The target was a gp53-like domain-containing protein from Megamonas funiformis, represented by this sequence: FPIVAFKQWGLSNDIRTTTGTTISLPISFLNSAYIGLVTICRGNSLSQGVLSSYISNLTTTNFYLYFDKTGDNTTNKIYWFVIGK

The starting design was an 86-residue minibinder: GLKLSDLDLADNIMAFVILDKDGNITQYVEVEVDDDNARAIRSRFAREGRRLLRQQARINPSFRDSRLVIKRGDVVEEVDVDFDAN

Predicted complex (target, then binder):
Amino acid sequence: FPIVAFKQWGLSNDIRTTTGTTISLPISFLNSAYIGLVTICRGNSLSQGVLSSYISNLTTTNFYLYFDKTGDNTTNKIYWFVIGK
Amino acid sequence: GLKLSDLDLADNIMAFVILDKDGNITQYVEVEVDDDNARAIRSRFAREGRRLLRQQARINPSFRDSRLVIKRGDVVEEVDVDFDAN
């Protein structure tokens, strides 16, 4: 049977809020990346407010990750999930 | 966290799994395979995984504790990574 899709996910550490970050996929897709999702893992503190993050420029080999709080310059752990073929 | 033993894969699913020193899954790739493509996909997973881990370990030596596993259904293969190879 033909291969229908690759599902990839991971945990990336030390992602700074003030700069965009490239997250490299463990396995490059052959055709295209369809969907990418990210969420911030707040490991130790609940006193900080909500951070939003978003994917930019999802390709077959990587995506860029940005945050809505560019001024606080904190580091974060990011869970990501990407589907493609 | 999520462990290799938590994975219950159908026989037509091949997974690329990176484990940290505590056995937690930190990176995971899954693809449906058949008898015609499974060998090629396993070879690609092994080659790219060795390259990935060597590159990561050059940046952060703690990645030398990582393990690469390829799993299809219940069959598990740990891929040896020579972190000193060039």

The site combined an exposed target strand, running through Lys7, Trp9 and Leu11, with a largely hydrophobic patch around Phe6, Pro26 and Ile27. The binder's second strand paired with that target strand through backbone hydrogen bonds, while its first helix lay against the patch. All structures and binding effects described here come from computation, and none was measured in a laboratory. Each round changed the best design so far, called the parent.

## Round 1: Leu2→Ile

Leu2→Ile left predicted binding essentially unchanged. Leu2, in a binder loop, rested against the target's Trp9, and isoleucine did the same. Moving the branch point of this hydrophobic side chain seemed to matter little, and the starting design remained the parent.

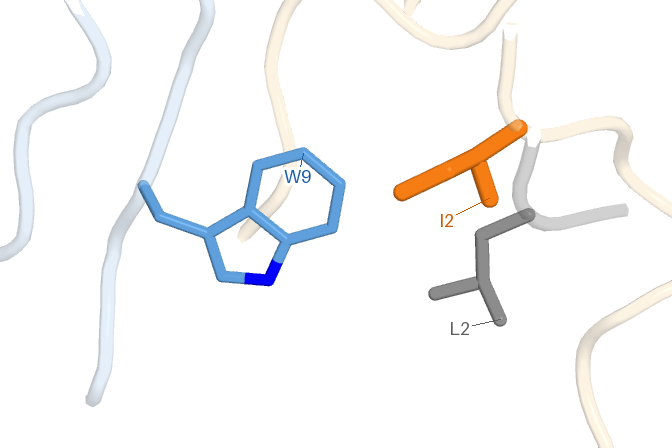
Leu2→Ile beside the target's Trp9, with the old side chain in gray, the new one in orange and target residues in blue. Here and below, any dashes link polar atoms that lie close in one sampled model; only those that persist from model to model count as bonds in the text.

## Round 2: Leu2→Phe

With Leu2→Phe, the design again scored level with the parent. The aromatic ring met the target's Trp9, just as leucine had, but found no further partner. Three hydrophobic shapes had now served about equally well here, and leucine stayed.

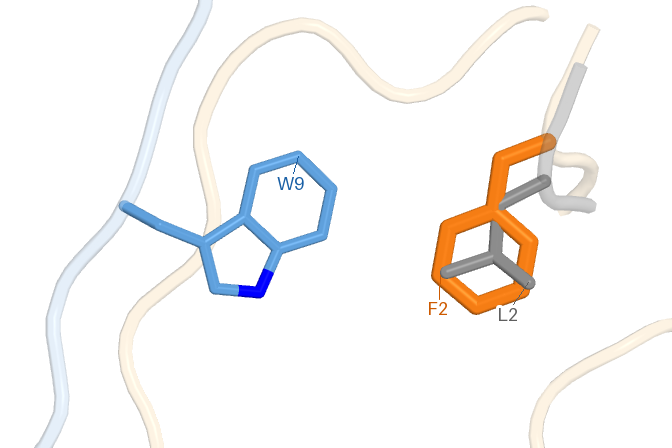
Leu2→Phe next to Trp9 of the target.

## Round 3: Leu52→Phe

Leu52→Phe, in the binder's first helix, was expected to enhance affinity. Leucine had touched only the target's Pro26, whereas phenylalanine spread across Ser24, Leu25 and Pro26. A broad, flat ring plausibly covered this stretch better, and aromatic rings often stack well on proline.

Elsewhere, the binder's Ala40 and Arg44 picked up contacts with the target's Phe1 and Phe6, respectively, and its Glu48 formed a hydrogen bond to the target's Ser28 backbone. This design became the parent.

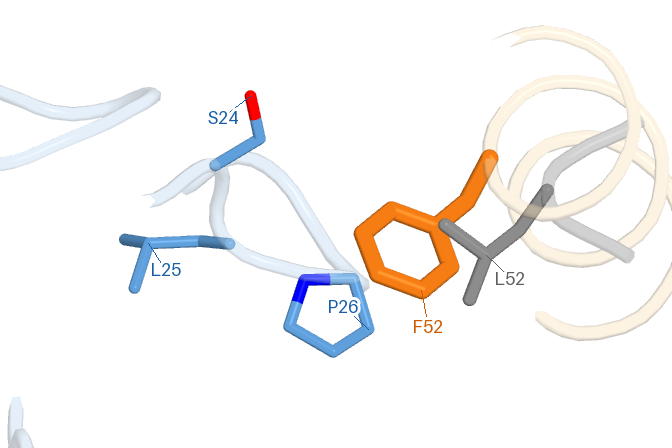
Leu52→Phe with the target's Ser24, Leu25 and Pro26.

## Round 4: Ala15→Val, Gln27→Phe and Phe45→Met

Together, Ala15→Val, Gln27→Phe and Phe45→Met improved predicted binding. On the binder's second strand, Gln27 had lain against the target's Pro26, and phenylalanine extended that contact to Gly10 and Trp80. Glycine has no side chain, so it can leave room for a ring to settle close to the backbone. In the helix, Met45 only grazed the target's Phe6 and Ile27, where Phe45 had packed. Position 15, on the first strand, had no lasting target contact either way.

The binder's Glu48 and Arg51 gained hydrogen bonds to the target's Ser28 and Leu25 backbone, respectively. Binder Ile41 picked up target Val4, while it and Ala40 lost Phe1. Phe27 looked the likeliest contributor, but its effect was not isolated. All three changes were carried forward.

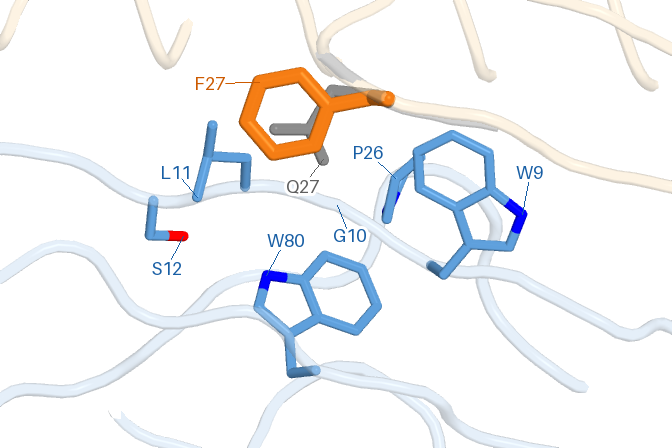
Gln27→Phe among target residues including Gly10, Pro26 and Trp80.

## Round 5: Phe27→Leu, Arg47→Gly and Phe52→Leu

The combination of Phe27→Leu, Arg47→Gly and Phe52→Leu scored far below the parent and was dropped. No reliable bound arrangement emerged, so only the former contacts offered clues. Both binder rings that had met the target's Pro26 were replaced by smaller side chains. Arg47 had only brushed the target's Phe1, but glycine may have loosened the helix.

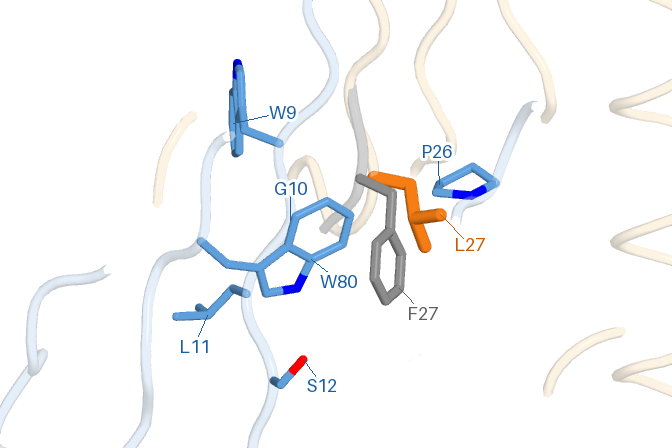
Phe27→Leu in the area of the target's Gly10, Pro26 and Trp80.

## Round 6: Arg44→Gln

On its own, Arg44→Gln was expected to reduce affinity sharply. From the binder's helix, arginine had packed against the target's Phe6 and Leu30 and hydrogen-bonded to the Ser28 backbone. Glutamine lost all of these and touched Phe1 instead. Although it can donate hydrogen bonds, it was probably too short to cover the patch and reach that backbone. Arg44 was retained.

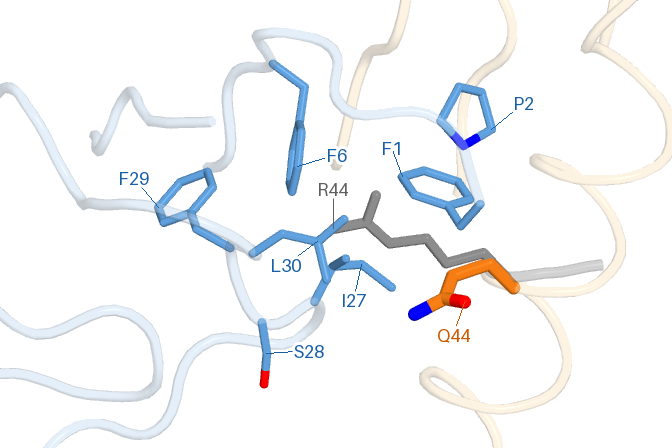
Arg44→Gln near the target's Phe1, Phe6, Ser28 and Leu30.

## Round 7: Ile25→Val, Glu48→Ala and Phe52→Met

Ile25→Val, Glu48→Ala and Phe52→Met made a much poorer predicted binder, with no dependable placement on the target. In the parent, the binder's loop residue Ile25 had touched the target's Trp9, Glu48 had packed on Ile27 and hydrogen-bonded to Ser28, and Phe52 had covered Ser24 through Pro26. Alanine could not supply those side-chain hydrogen bonds, and the other changes trimmed or reshaped hydrophobic contacts. Any of them could have mattered, and none was kept.

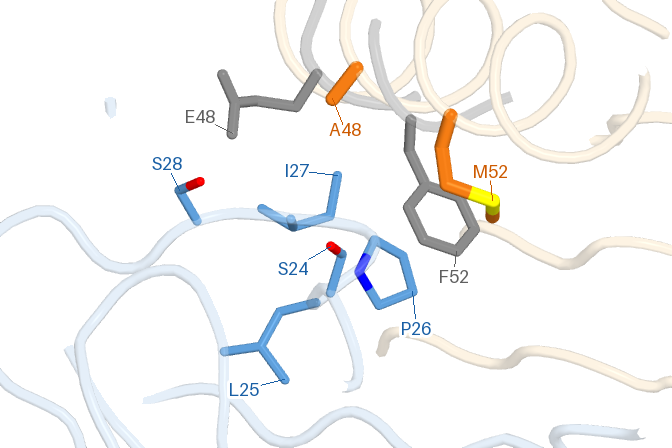
Phe52→Met and Glu48→Ala along the target's Ser24 to Ser28.

## Round 8: Glu30→Met, Ala40→Phe and Arg47→Phe

Introducing Glu30→Met, Ala40→Phe and Arg47→Phe was computed to be highly unfavorable, and the parent stood. Binder Glu30 had paired with the target's Lys7 through backbone atoms, which methionine also has. In the helix, Ala40 had sat against target Pro2, and Arg47 had skimmed Phe1. Two new rings might have crowded this end of the target, but without a trustworthy model of the complex the cause stayed open.

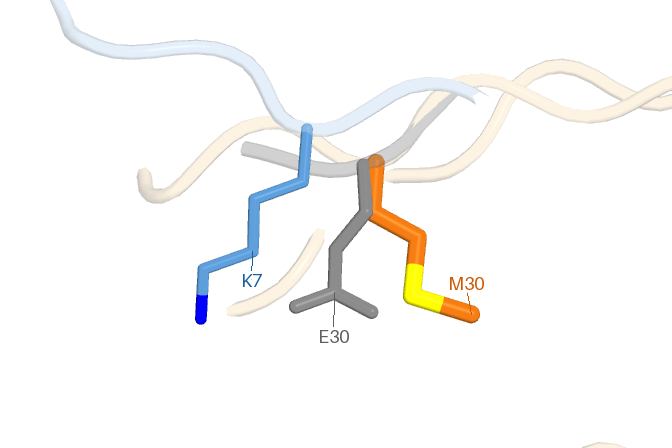
Glu30→Met by the target's Lys7, with the variant overlaid on the parent's pose.

## Round 9: Phe16→Tyr, Tyr28→Val and Glu48→Asp

Predicted binding fell steeply with Phe16→Tyr, Tyr28→Val and Glu48→Asp, and the binding position became uncertain. The binder's Phe16 had rested on the target's Pro26 and Ile27, a nonpolar setting where an added hydroxyl might lack a partner. Binder Tyr28 had both paired with and packed against target Trp9, and valine offered less surface. Aspartate kept Glu48's charge but shortened its reach toward target Ser28. These possible costs could not be separated, and the set was discarded.

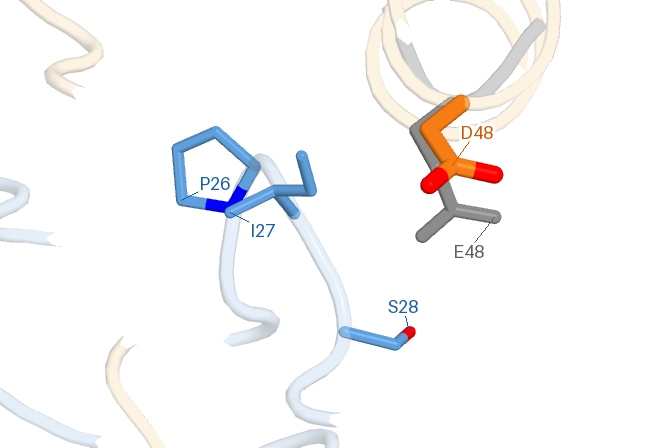
Glu48→Asp near the target's Pro26, Ile27 and Ser28, with the variant placed on the parent's pose.

## Round 10: Ala40→Glu

Ala40→Glu made no appreciable difference to predicted binding. Glutamate kept alanine's contact with the target's Pro2, and the binder's Arg44 added one with target Ile27. This helix position evidently had room for a longer, charged side chain, perhaps because the charge could face solvent. The parent kept alanine.

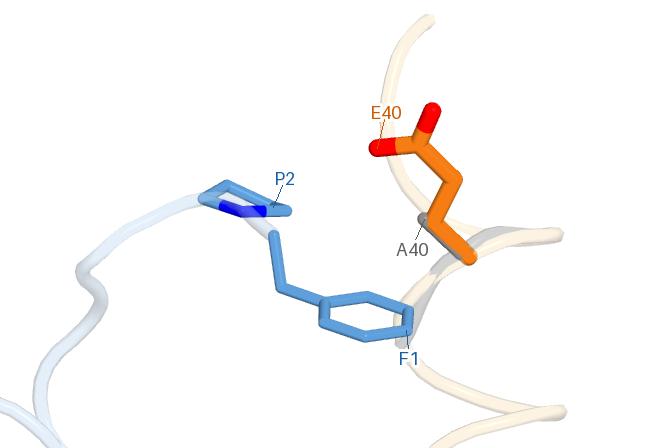
Ala40→Glu beside the target's Phe1 and Pro2.

## Round 11: Phe27→Leu, Glu48→Lys and Phe52→Arg

A variant carrying Phe27→Leu, Glu48→Lys and Phe52→Arg scored far below the parent and could not be placed with confidence. It gave up both binder rings around the target's Pro26, putting a charge where one had been. It also reversed the charge at position 48, where lysine's side chain could not accept hydrogen bonds from target Ser28 as glutamate could. The losses may have compounded, and the parent was unchanged.

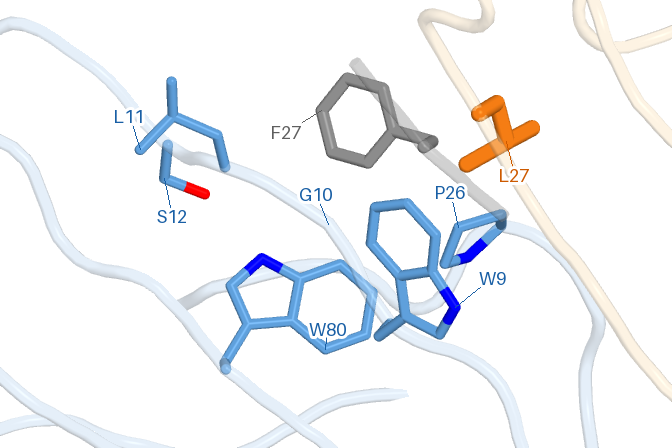
Phe27→Leu shown with the target's Gly10, Pro26, Trp80 and their neighbors.

## Round 12: Arg44→Lys

Predicted binding held steady with Arg44→Lys. Lysine preserved the contact with the target's Phe6 and the hydrogen bond to the Ser28 backbone. It traded Leu30 for Phe1 and Ile27 and formed another hydrogen bond with Ser28. Elsewhere, binder Ala40 gained target Phe1, while binder Arg51 lost its bond to the target's Leu25 backbone.

Set beside glutamine, this suggested that position 44 needed a long nonpolar stem ending in a hydrogen-bond donor. With no clear gain, arginine stayed.

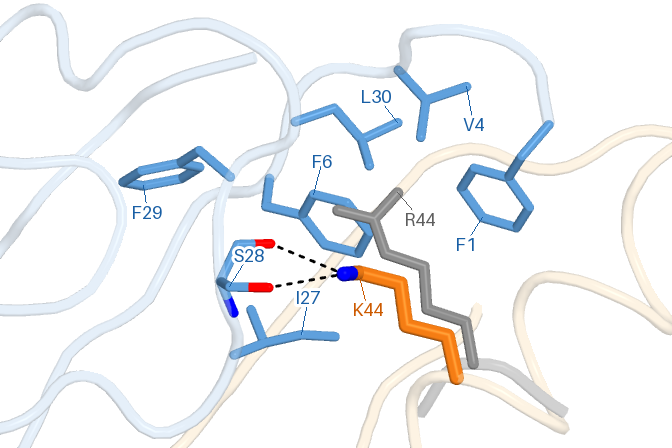
Arg44→Lys among target residues including Phe1, Phe6, Ile27 and Ser28.

## Round 13: Phe27→Trp, Arg44→Ile and Phe52→Met

Phe27→Trp, Arg44→Ile and Phe52→Met were together expected to reduce affinity greatly, and yielded no credible complex. Isoleucine's side chain could not replace the bond from binder Arg44 to the target's Ser28 backbone. Tryptophan may have been too bulky for the space by target Gly10 and Trp80, while methionine removed the ring lying over Ser24 through Pro26. No single change could be blamed, and all were dropped.

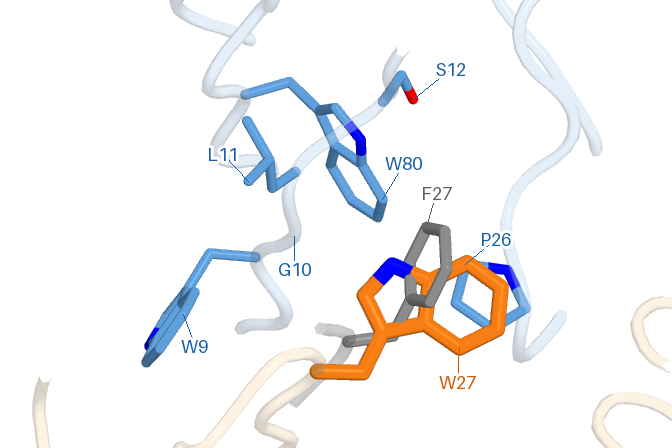
Phe27→Trp near the target's Gly10, Pro26 and Trp80.

## Round 14: Thr26→Ile, Val31→Ala and Arg44→Tyr

Thr26→Ile, Val31→Ala and Arg44→Tyr produced a better predicted binder. Tyr44 retained arginine's contacts with the target's Phe6 and Leu30, added Phe1 and Ile27, and still hydrogen-bonded to the Ser28 backbone. A ring tipped with a hydroxyl seemed well suited to this mix of hydrophobic surface and exposed backbone.

On the binder's second strand, Ile26 kept threonine's backbone pairing with target Leu11. Ala31 still touched target Phe6 but lost valine's contact with Val4, and binder Glu30 now packed against target Lys7. The gain belonged to the three changes as a group, and all entered the new parent.

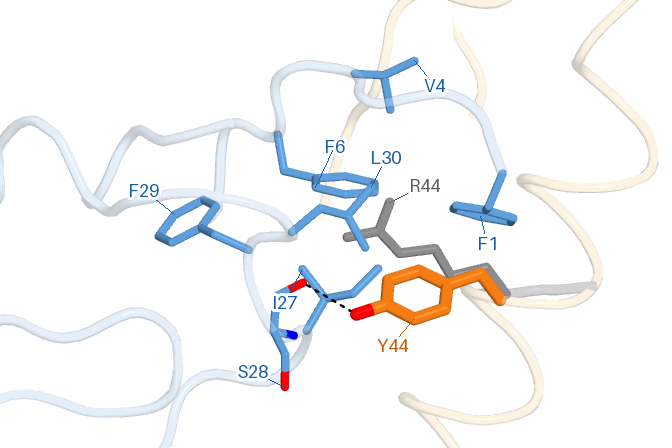
Arg44→Tyr with target residues including Phe1, Phe6, Ile27, Ser28 and Leu30.

## Round 15: Val29→Trp

The single change Val29→Trp was computed to be strongly unfavorable, leaving no well-defined binding mode. Valine, on the binder's pairing strand, had nestled among the target's Phe6, Gln8, Pro26 and Ile27. Such an enclosed spot probably could not hold tryptophan without forcing the strands apart. Val29 remained.

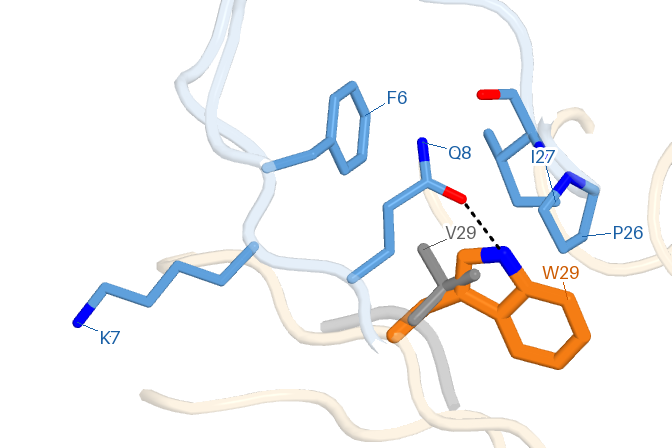
Val29→Trp surrounded by the target's Phe6, Lys7, Gln8, Pro26 and Ile27.

## Round 16: Glu30→Trp, Glu32→His and Asn37→Gln

With Glu30→Trp, Glu32→His and Asn37→Gln, predicted binding was greatly reduced and no convincing pose was found. Binder Glu30 had paired with and packed against the target's Lys7, Glu32 had grazed Val4, and the loop residue Asn37 had touched Pro2. Removing two negative charges from the strand that paired with Lys7 may have hurt, although these contacts did not establish the cause. The parent was retained.

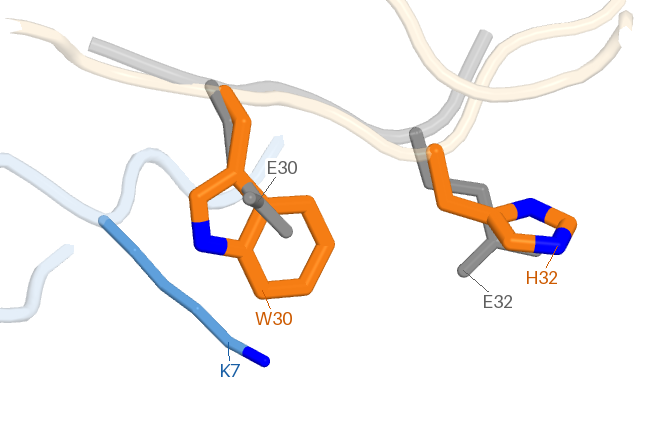
Glu30→Trp and Glu32→His with the target's Lys7, the variant superimposed on the parent's pose.

## Round 17: Ile26→Asn, Ala40→Val and Ile41→Phe

The design with Ile26→Asn, Ala40→Val and Ile41→Phe scored below the parent and was not kept. Binder Asn26 preserved the backbone pairing with target Leu11, though asparagine favors strands less than isoleucine does. In the helix, Val40 kept the target's Phe1, and Phe41 kept Val4 and gained Phe6, but both let go of Pro2. That loss or a less stable strand could have explained the decline.

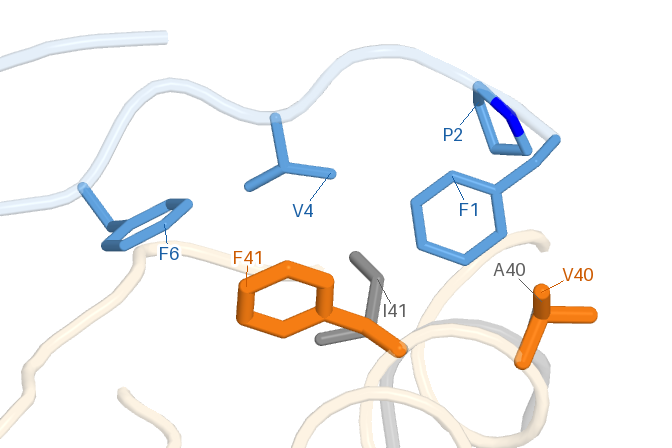
Ile41→Phe and Ala40→Val near the target's Phe1, Pro2, Val4 and Phe6.

## The final design and its interface

The best design came from round 14 and had this sequence: GLKLSDLDLADNIMVFVILDKDGNIIFYVEAEVDDDNARAIRSYMAREGRRFLRQQARINPSFRDSRLVIKRGDVVEEVDVDFDAN

It carried Ala15→Val, Thr26→Ile, Gln27→Phe, Val31→Ala, Arg44→Tyr, Phe45→Met and Leu52→Phe. It scored far above the starting design, and its interface was modelled with confidence.

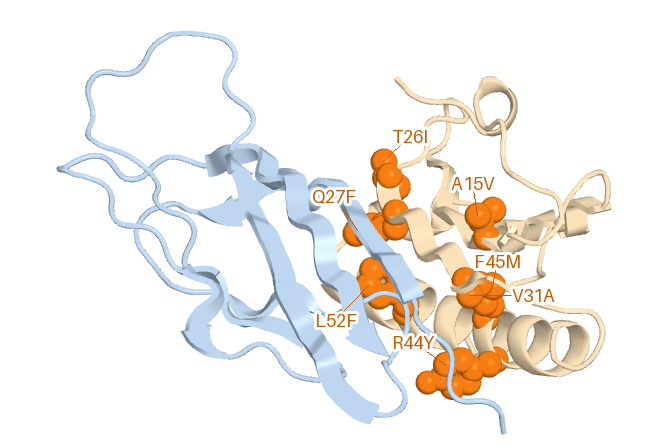
The whole final complex, with the target in pale blue, the binder in pale orange and side chains that differ from the start as orange spheres.

The predictions favored a binder strand whose positions 26, 28 and 30 paired with the target's Leu11, Trp9 and Lys7, with a compact valine at 29. They also favored aromatic cover around the target's Pro26, supplied by the binder's Phe16, Phe27 and Phe52, though only Phe52 was tested alone. Binder position 44 did best with a long side chain that could both pack on target Phe6 and hydrogen-bond to the Ser28 backbone, and the best design used tyrosine. Binder Glu48 secured the same serine. Positions 2 and 40 tolerated the single changes tried there.

The clearest changes to avoid, by these predictions, were tryptophan at 29 and glutamine at 44. Every combination that replaced Phe27, Glu48 or Phe52 also fared much worse, which argued for keeping those rings and that glutamate, even though the individual costs remained unresolved.